The target is a helix-turn-helix transcriptional regulator from Peptostreptococcaceae.

Target sequence: MINNQTLGDKIKSARKNKGLKQSELSNLLGIRNTTVSSWENNSSKPDINILELLCGILDVSPNFFFNTDNKENITIKELELIRKYRLLDNRGKDTINSLIDIQLSSSDNYFKE

Starting nanobody binder, numbered sequentially along the chain: QVQLVESGGGLVQPGGSLRLSCAASGFTFSDYAMNWYRQVPGQGLEWVTSIAVDGNLYYADSVKGRFTVSRDNPKSTVSLQMNSLKPEDTGVYYCMAISDGERIELHWGQGTQVTVSS

This is the structural model for those sequences.
Amino acid sequence: MINNQTLGDKIKSARKNKGLKQSELSNLLGIRNTTVSSWENNSSKPDINILELLCGILDVSPNFFFNTDNKENITIKELELIRKYRLLDNRGKDTINSLIDIQLSSSDNYFKE
Amino acid sequence: QVQLVESGGGLVQPGGSLRLSCAASGFTFSDYAMNWYRQVPGQGLEWVTSIAVDGNLYYADSVKGRFTVSRDNPKSTVSLQMNSLKPEDTGVYYCMAISDGERIELHWGQGTQVTVSS
């Protein structure tokens, strides 16, 4: 448990990699420095909408924050798709899954990444 | 009711200029930081520029020296002057307002299309 790769640690690391002080990140977002400090020290968590902004501002993929090992980057657009998918009921999810399967089965060229 | 309405988008040749405007209503404009984001279809949302409540200006590296953001608090507007436009600047440009009160509040505009093409 020496692993200290918390979400706050990752936010701090990304901020420092962009050369930003906490005060500069808070000013850029339009929020209090204490809010950014509370994220970085793990007293609070930014919600998903703020994490989407942080990805854009700090130039990191969502995988950076979620510690995904799969070598696949999840883009901000893909995160939004997942958020919308989660709002669907079971029939809606089944419908979307079926449409995806149909599109994949009808293509001469699928997946390159 | 909160509204952000972008305008000023259009088709322009490479090297040209456009000025975008975002008119805000329904909230205390001076309490919000104002941001411009852009999105190319099939790609993620890209941060372009911010102007903080205190007036500090921040720019993405890809637009520094070419774009200038400003705000007019009495008129509740934010503007983006875009010069020396390139095809990679093409996208839908969104105005976004954010403030940190008891909860973080953010509001998005509907977007205005900018197309840089010969």
């Amino acid at each position: 448990m020496i692993n200290n790769q918390t979400l706050g640690d990752k936010i701090k690391s990304a901020r420092k990699n962009k050369g930003l002080k906490q005060s500069e990140l808070s000013n850029l977002l339009g929020i209090r420095n204490t809010t950014v400090s509370s994220w970085e020290n793990n007293s609070s968590k930014p919600d998903i909408n703020i994490l989407e902004l942080l990805c854009g501002i700090l130039d990191v993929s969502p995988n950076f924050f979620f510690n995904t090992d799969n070598k696949e980057n999840i883009t901000i657009k893909e995160l939004e798709l997942i958020r919308k998918y989660r709002l669907l009921d079971n029939r809606g999810k089944d419908t979307i899954n079926s449409l995806i399967d149909i599109q994949l089965s009808s293509s001469d060229n699928y997946f390159k990444e | 009711q909160v509204q952000l309405v972008e305008s000023g988008g259009g088709l322009v040749q490479p090297g040209g200029s456009l000025r975008l405007s975002c008119a805000a209503s329904g909230f205390t404009f001076s309490d919000y930081a104002m941001n411009w984001y852009r999105q190319v279809p099939g790609q993620g949302l890209e941060w372009v520029t911010s102007i903080a409540v205190d007036g500090n200006l921040y720019y993405a590296d890809s637009v520094k020296g070419r774009f200038t953001v400003s705000r007019d608090n009495p008129k509740s507007t934010v503007s983006l002057q875009m010069n020396s436009l390139k095809p990679e600047d093409t996208g839908v440009y969104y105005c976004m307002a954010i403030s940190d009160g008891e909860r973080i509040e953010l509001h998005w505009g509907q977007g205005t299309q900018v197309t840089v093409s010969s």

All structures and binding effects described here come from computation, not measurement.

## Mutant 1

The A33F+D54T variant probably binds less strongly than the starting design, the first baseline. CDR1 gains an aromatic ring and CDR2 loses a negative charge. Neither design has a reliable pose, so contacts cannot explain the difference.

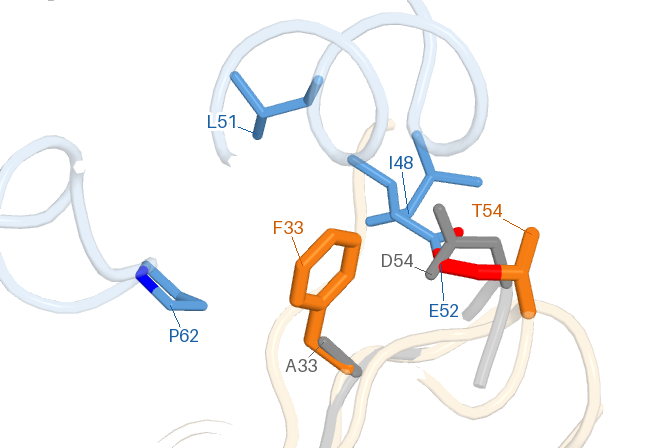
A33F+D54T near target I48, L51 and E52, with old side chains gray, new ones orange and target residues blue. Only one of the repeated predictions is pictured each time, with dashes for its possible hydrogen bonds; the description keeps to bonds found in a majority of the models.

## Mutant 2

The predicted outcome of N56Q+I98F+D100L is a loss of binding. A CDR2 amide lengthens and CDR3 becomes more hydrophobic, but the binder's placement remains uncertain.

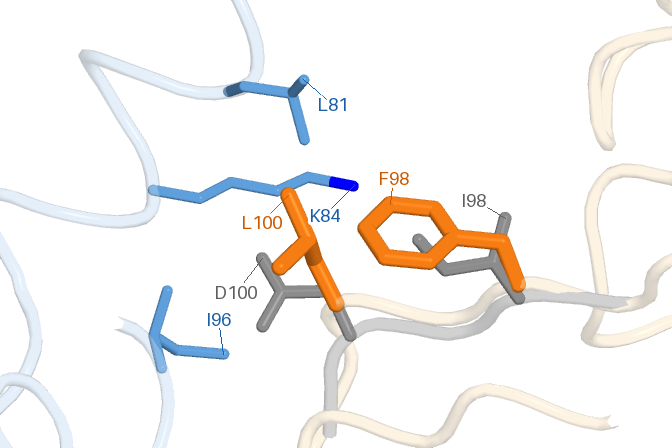
I98F and D100L near target L81, K84 and I96.

## Mutant 3

Computed affinity after D54S+Y58W+S99P is reduced. CDR2 loses an acid and gains a larger ring, while proline constrains CDR3. Again, there is no dependable interface to interpret.

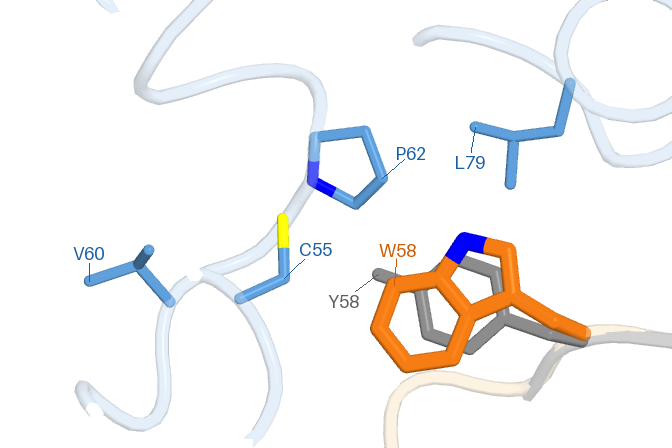
Y58W near target C55, V60, P62 and L79.

## Mutant 4

For I98L+S99T+D100E, the prediction is worse binding. These conservative CDR3 replacements leave the pose unresolved, and the starting design remains the baseline.

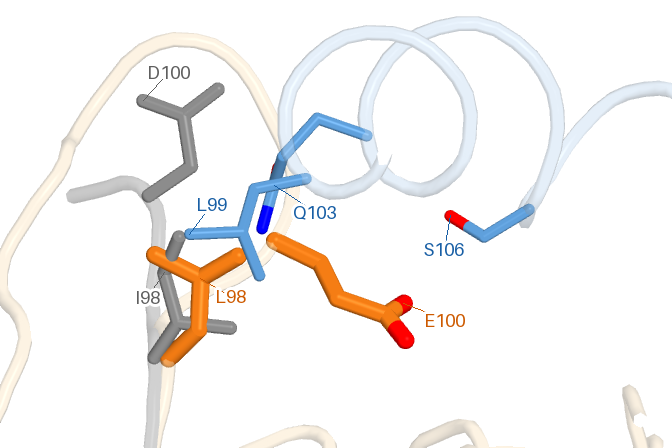
I98L and D100E near target L99, Q103 and S106.

## Mutant 5

Predicted binding by the N35T+S50T variant far surpasses that of the baseline, and a well-defined pose emerges. In CDR2, T50 packs against target L28 and hydrogen-bonds to its backbone. In CDR1, T35 only grazes the same leucine. Threonine offers both a hydroxyl and a methyl group, which plausibly suits a hydrophobic residue with an accessible backbone, although the two contributions cannot be separated. Both replacements are carried forward.

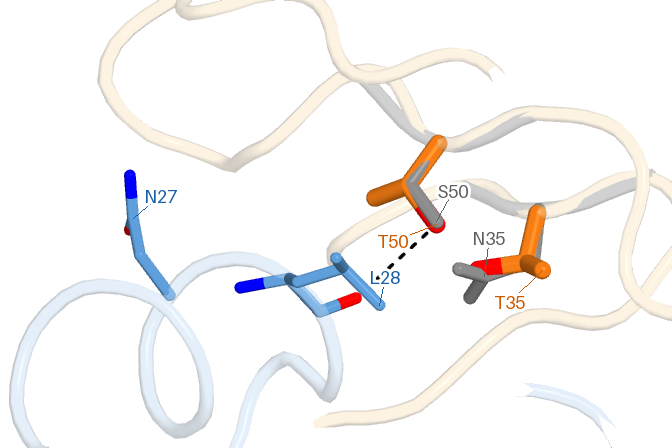
N35T and S50T beside target N27 and L28.

## Mutant 6

With A52L+Y58F+G101D, the modelled hold on the target is much looser. In the baseline's CDR2, A52 packs against target N27, while Y58 hydrogen-bonds to N27 and lies against both it and L28. In CDR3, the G101 backbone hydrogen-bonds to target R32. The mutant adds bulk, removes a hydroxyl and replaces a flexible glycine all at once, and no reliable pose survives.

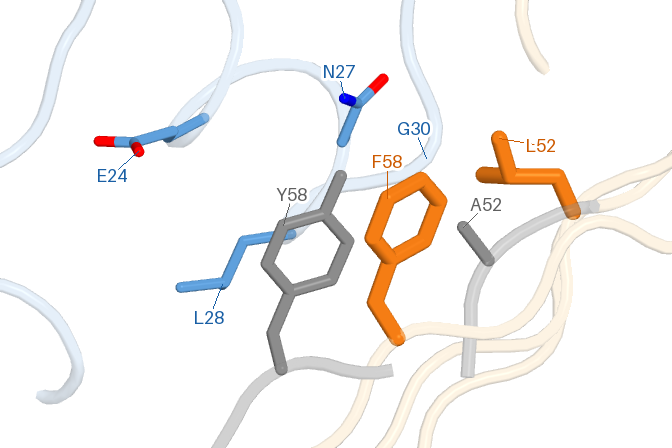
A52L and Y58F near target E24, N27, L28 and G30.

## Mutant 7

The D54G+I98F+D100P variant probably binds far less strongly. In the baseline, binder D54 hydrogen-bonds to target N27, and binder I98 rests on target I31. Binder D100 packs against target I31 and R32, forms a salt bridge and backbone hydrogen bonds with R32, and hydrogen-bonds to target T35. Proline has neither a carboxylate nor a backbone NH, which may help explain why the pose becomes uncertain.

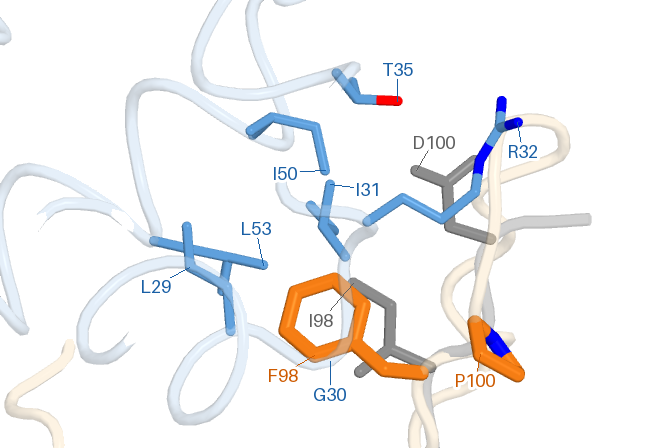
I98F and D100P near target G30, I31, R32 and T35.

## Mutant 8

The computed outcome of T35N+T50S+D100E is a large loss of binding. The binder gives up both threonines beside target L28, and the acid facing target R32 lengthens. The pose is again undefined, as in every earlier design lacking the threonine pair, so glutamate need not be the cause.

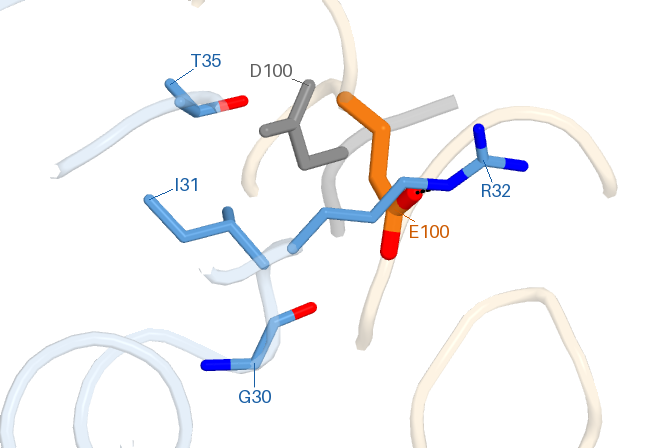
D100E near target G30, I31, R32 and T35.

## Mutant 9

Predicted affinity after A52L+G101D is greatly reduced, and the pose is lost even with binder Y58 intact. Leucine enlarges the side chain facing target N27. Aspartate might seem a good partner for target R32, but the baseline's bond from G101 uses the backbone, whose shape may depend on glycine.

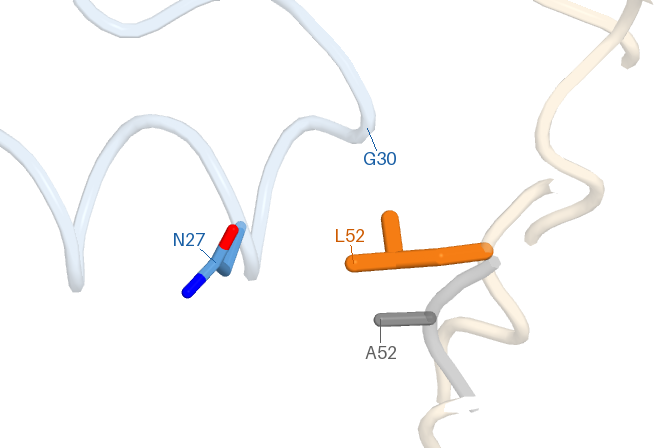
A52L near target N27 and G30.

## Mutant 10

For Y58F+G101D, the prediction is much worse binding, with no settled pose. The replacements remove the hydroxyl facing target N27 and the glycine beside target R32. G101D is shared with mutants 6 and 9, making it the likeliest cause, though it is never tested alone.

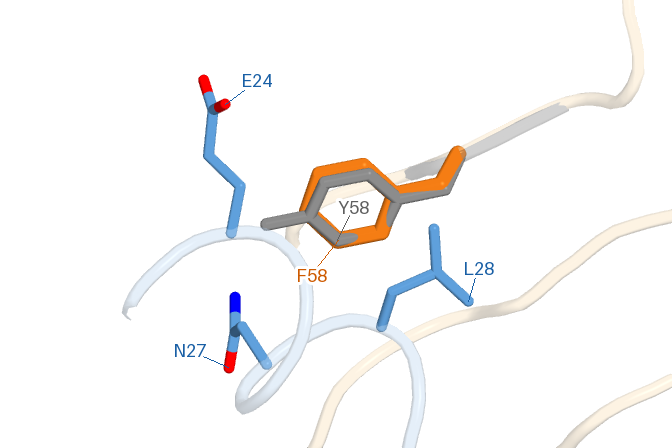
Y58F near target E24, N27 and L28.

## Mutant 11

Modelled binding by the D54N+Y58F variant trails that of the baseline, although the pose holds. Binder F58 still packs against target N27 and L28, but both replaced positions lose their hydrogen bonds to N27. Binder D100 also loses a backbone bond to target R32, while binder L106 gains contact with target N49. The ring thus appears sufficient for packing, and the loss may reflect the missing polar contacts.

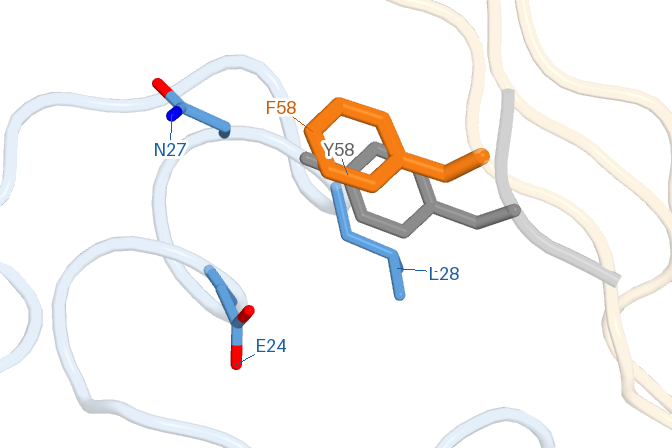
Y58F beside target E24, N27 and L28.

## Mutant 12

With A52V+I104V, the predicted hold on the target is looser. Binder V52 only brushes target N27, where alanine packs against it, and the bond from binder D54 to N27 disappears. In CDR3, the shorter V104 keeps isoleucine's contacts with target I31 and I50, and binder A33 gains one with target G30. Valine's branching near the backbone may fit position 52 poorly, but the deletion of a methyl at 104 could also matter.

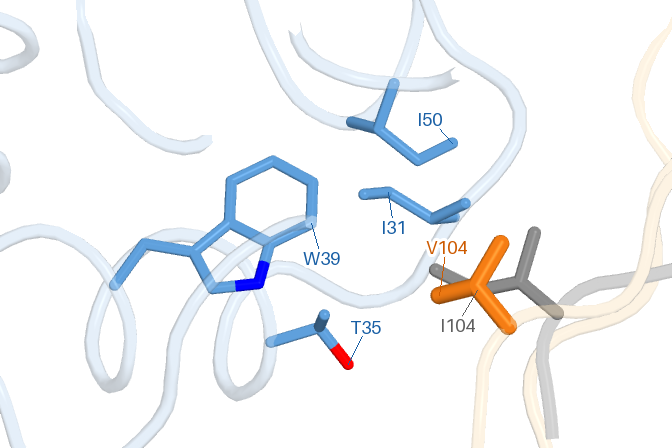
I104V near target I31, T35, W39 and I50.

## Mutant 13

The A52L+S99K+E105S variant probably binds far more strongly. Binder L52 packs against target N27, as alanine does. In CDR3, K99 loses serine's faint contact with target G30, and position 105 has no persistent contact before or after. Elsewhere, binder A33 meets target G30, and framework W47 gains a backbone-to-backbone hydrogen bond with target G56. Binder D54 loses target N27, and binder I104 loses target I31.

These contacts do not clearly explain so large a gain. A slight reseating of the binder or a less negative CDR3 may contribute. Leucine is evidently tolerated at 52 here, which strengthens the suspicion against G101D. All three replacements enter the baseline.

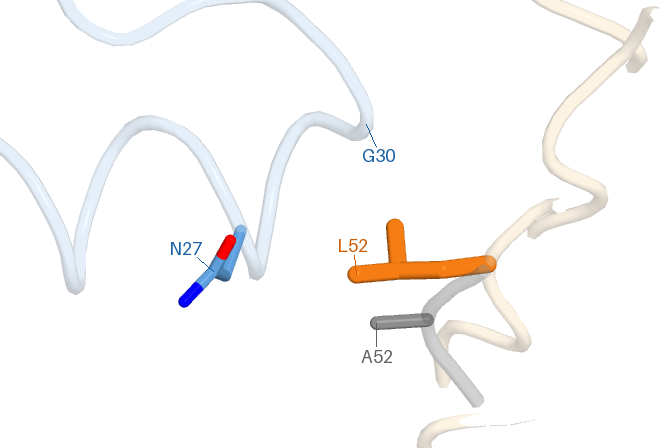
A52L beside target N27 and G30.

## Mutant 14

The expected outcome of Y58Q+D100S is a large loss of binding, and no reliable pose remains. Glutamine removes the ring that covers target N27 and L28. Serine is probably too short to reproduce aspartate's hydrogen bonds to target R32 and T35. Either replacement could be responsible.

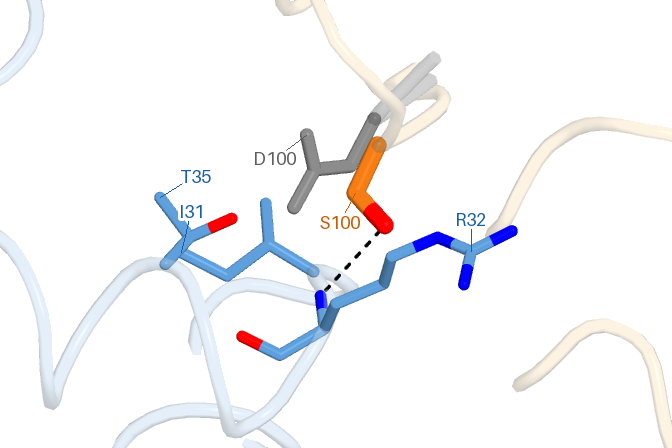
D100S near target I31, R32 and T35.

## Mutant 15

Computed affinity after I98Y+G101Y+L106Q is sharply reduced, and the placement becomes uncertain. In the baseline's CDR3, I98 packs against target G30 and I31, G101 grazes target R32, and L106 rests on target L53. The tyrosines may crowd the target's loop, while glutamine puts a polar group at a hydrophobic contact.

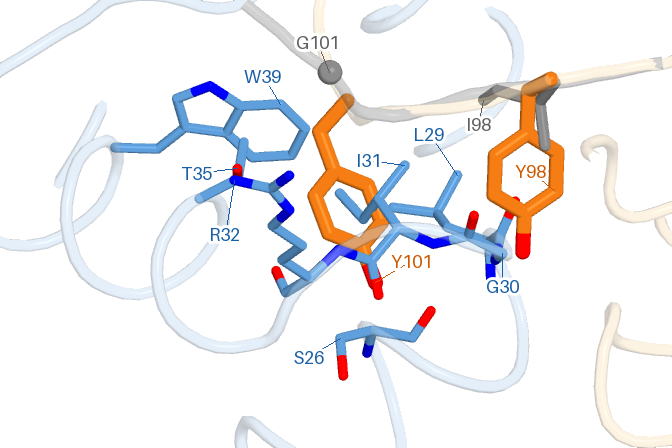
I98Y and G101Y near target L29, G30, I31, R32 and W39.

## Mutant 16

For T50S+L52A+D100E, the prediction is much worse binding, although the pose persists. Binder S50 and A52 keep their predecessors' contacts with target L28 and N27. Binder E100 still engages target I31, R32 and T35, gaining a salt bridge to R32 but losing the bond from its own backbone to that residue. Binder A33 and I98 lose target G30, while binder D54, I98 and I104 pick up target N27, L29 and I31, respectively.

The added contacts evidently do not compensate. Smaller side chains at 50 and 52 may fill the interface less well, or the longer acid may shift CDR3.

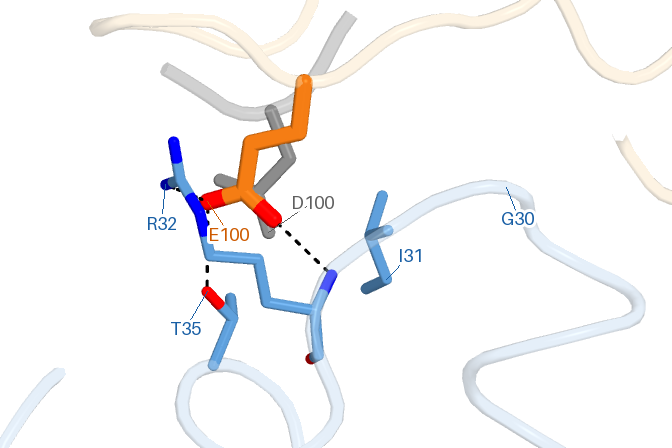
D100E beside target G30, I31, R32 and T35.

## What the predictions favor

The best design is mutant 13, which carries N35T+S50T+A52L+S99K+E105S and is predicted to bind far better than the starting design.

Final sequence: QVQLVESGGGLVQPGGSLRLSCAASGFTFSDYAMTWYRQVPGQGLEWVTTILVDGNLYYADSVKGRFTVSRDNPKSTVSLQMNSLKPEDTGVYYCMAIKDGERISLHWGQGTQVTVSS

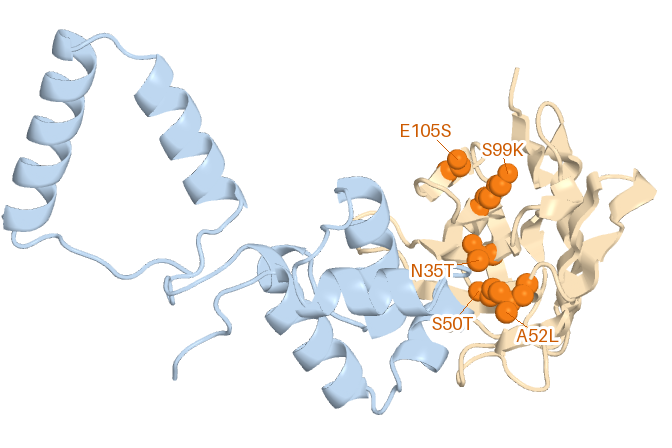
The final complex, with the target pale blue, the binder pale orange and the side chains that differ from the start as orange spheres.

At target N27 and L28, the predictions favor side chains that combine packing with hydrogen bonding: binder W47, T50 and Y58, with L52 adding nonpolar contact. Along the target's G30–R32 loop, they favor a small residue at binder position 33, an aliphatic one at 98, and aspartate at 100, which also reaches target T35. Hydrophobic and aromatic residues complete the interface, with binder Y37, M96 and L106 on target L53, I104 on target W39 and I50, L45 on target E52, and W47 on target I57. Binder T35, K99 and S105 arrive in favorable combinations without clear contact roles.

The modelled results argue against replacing binder G101 or D100, removing the hydroxyl or ring of Y58, putting an aromatic residue at 98, or making 106 polar. Because every mutant combines replacements, each of these preferences remains an inference.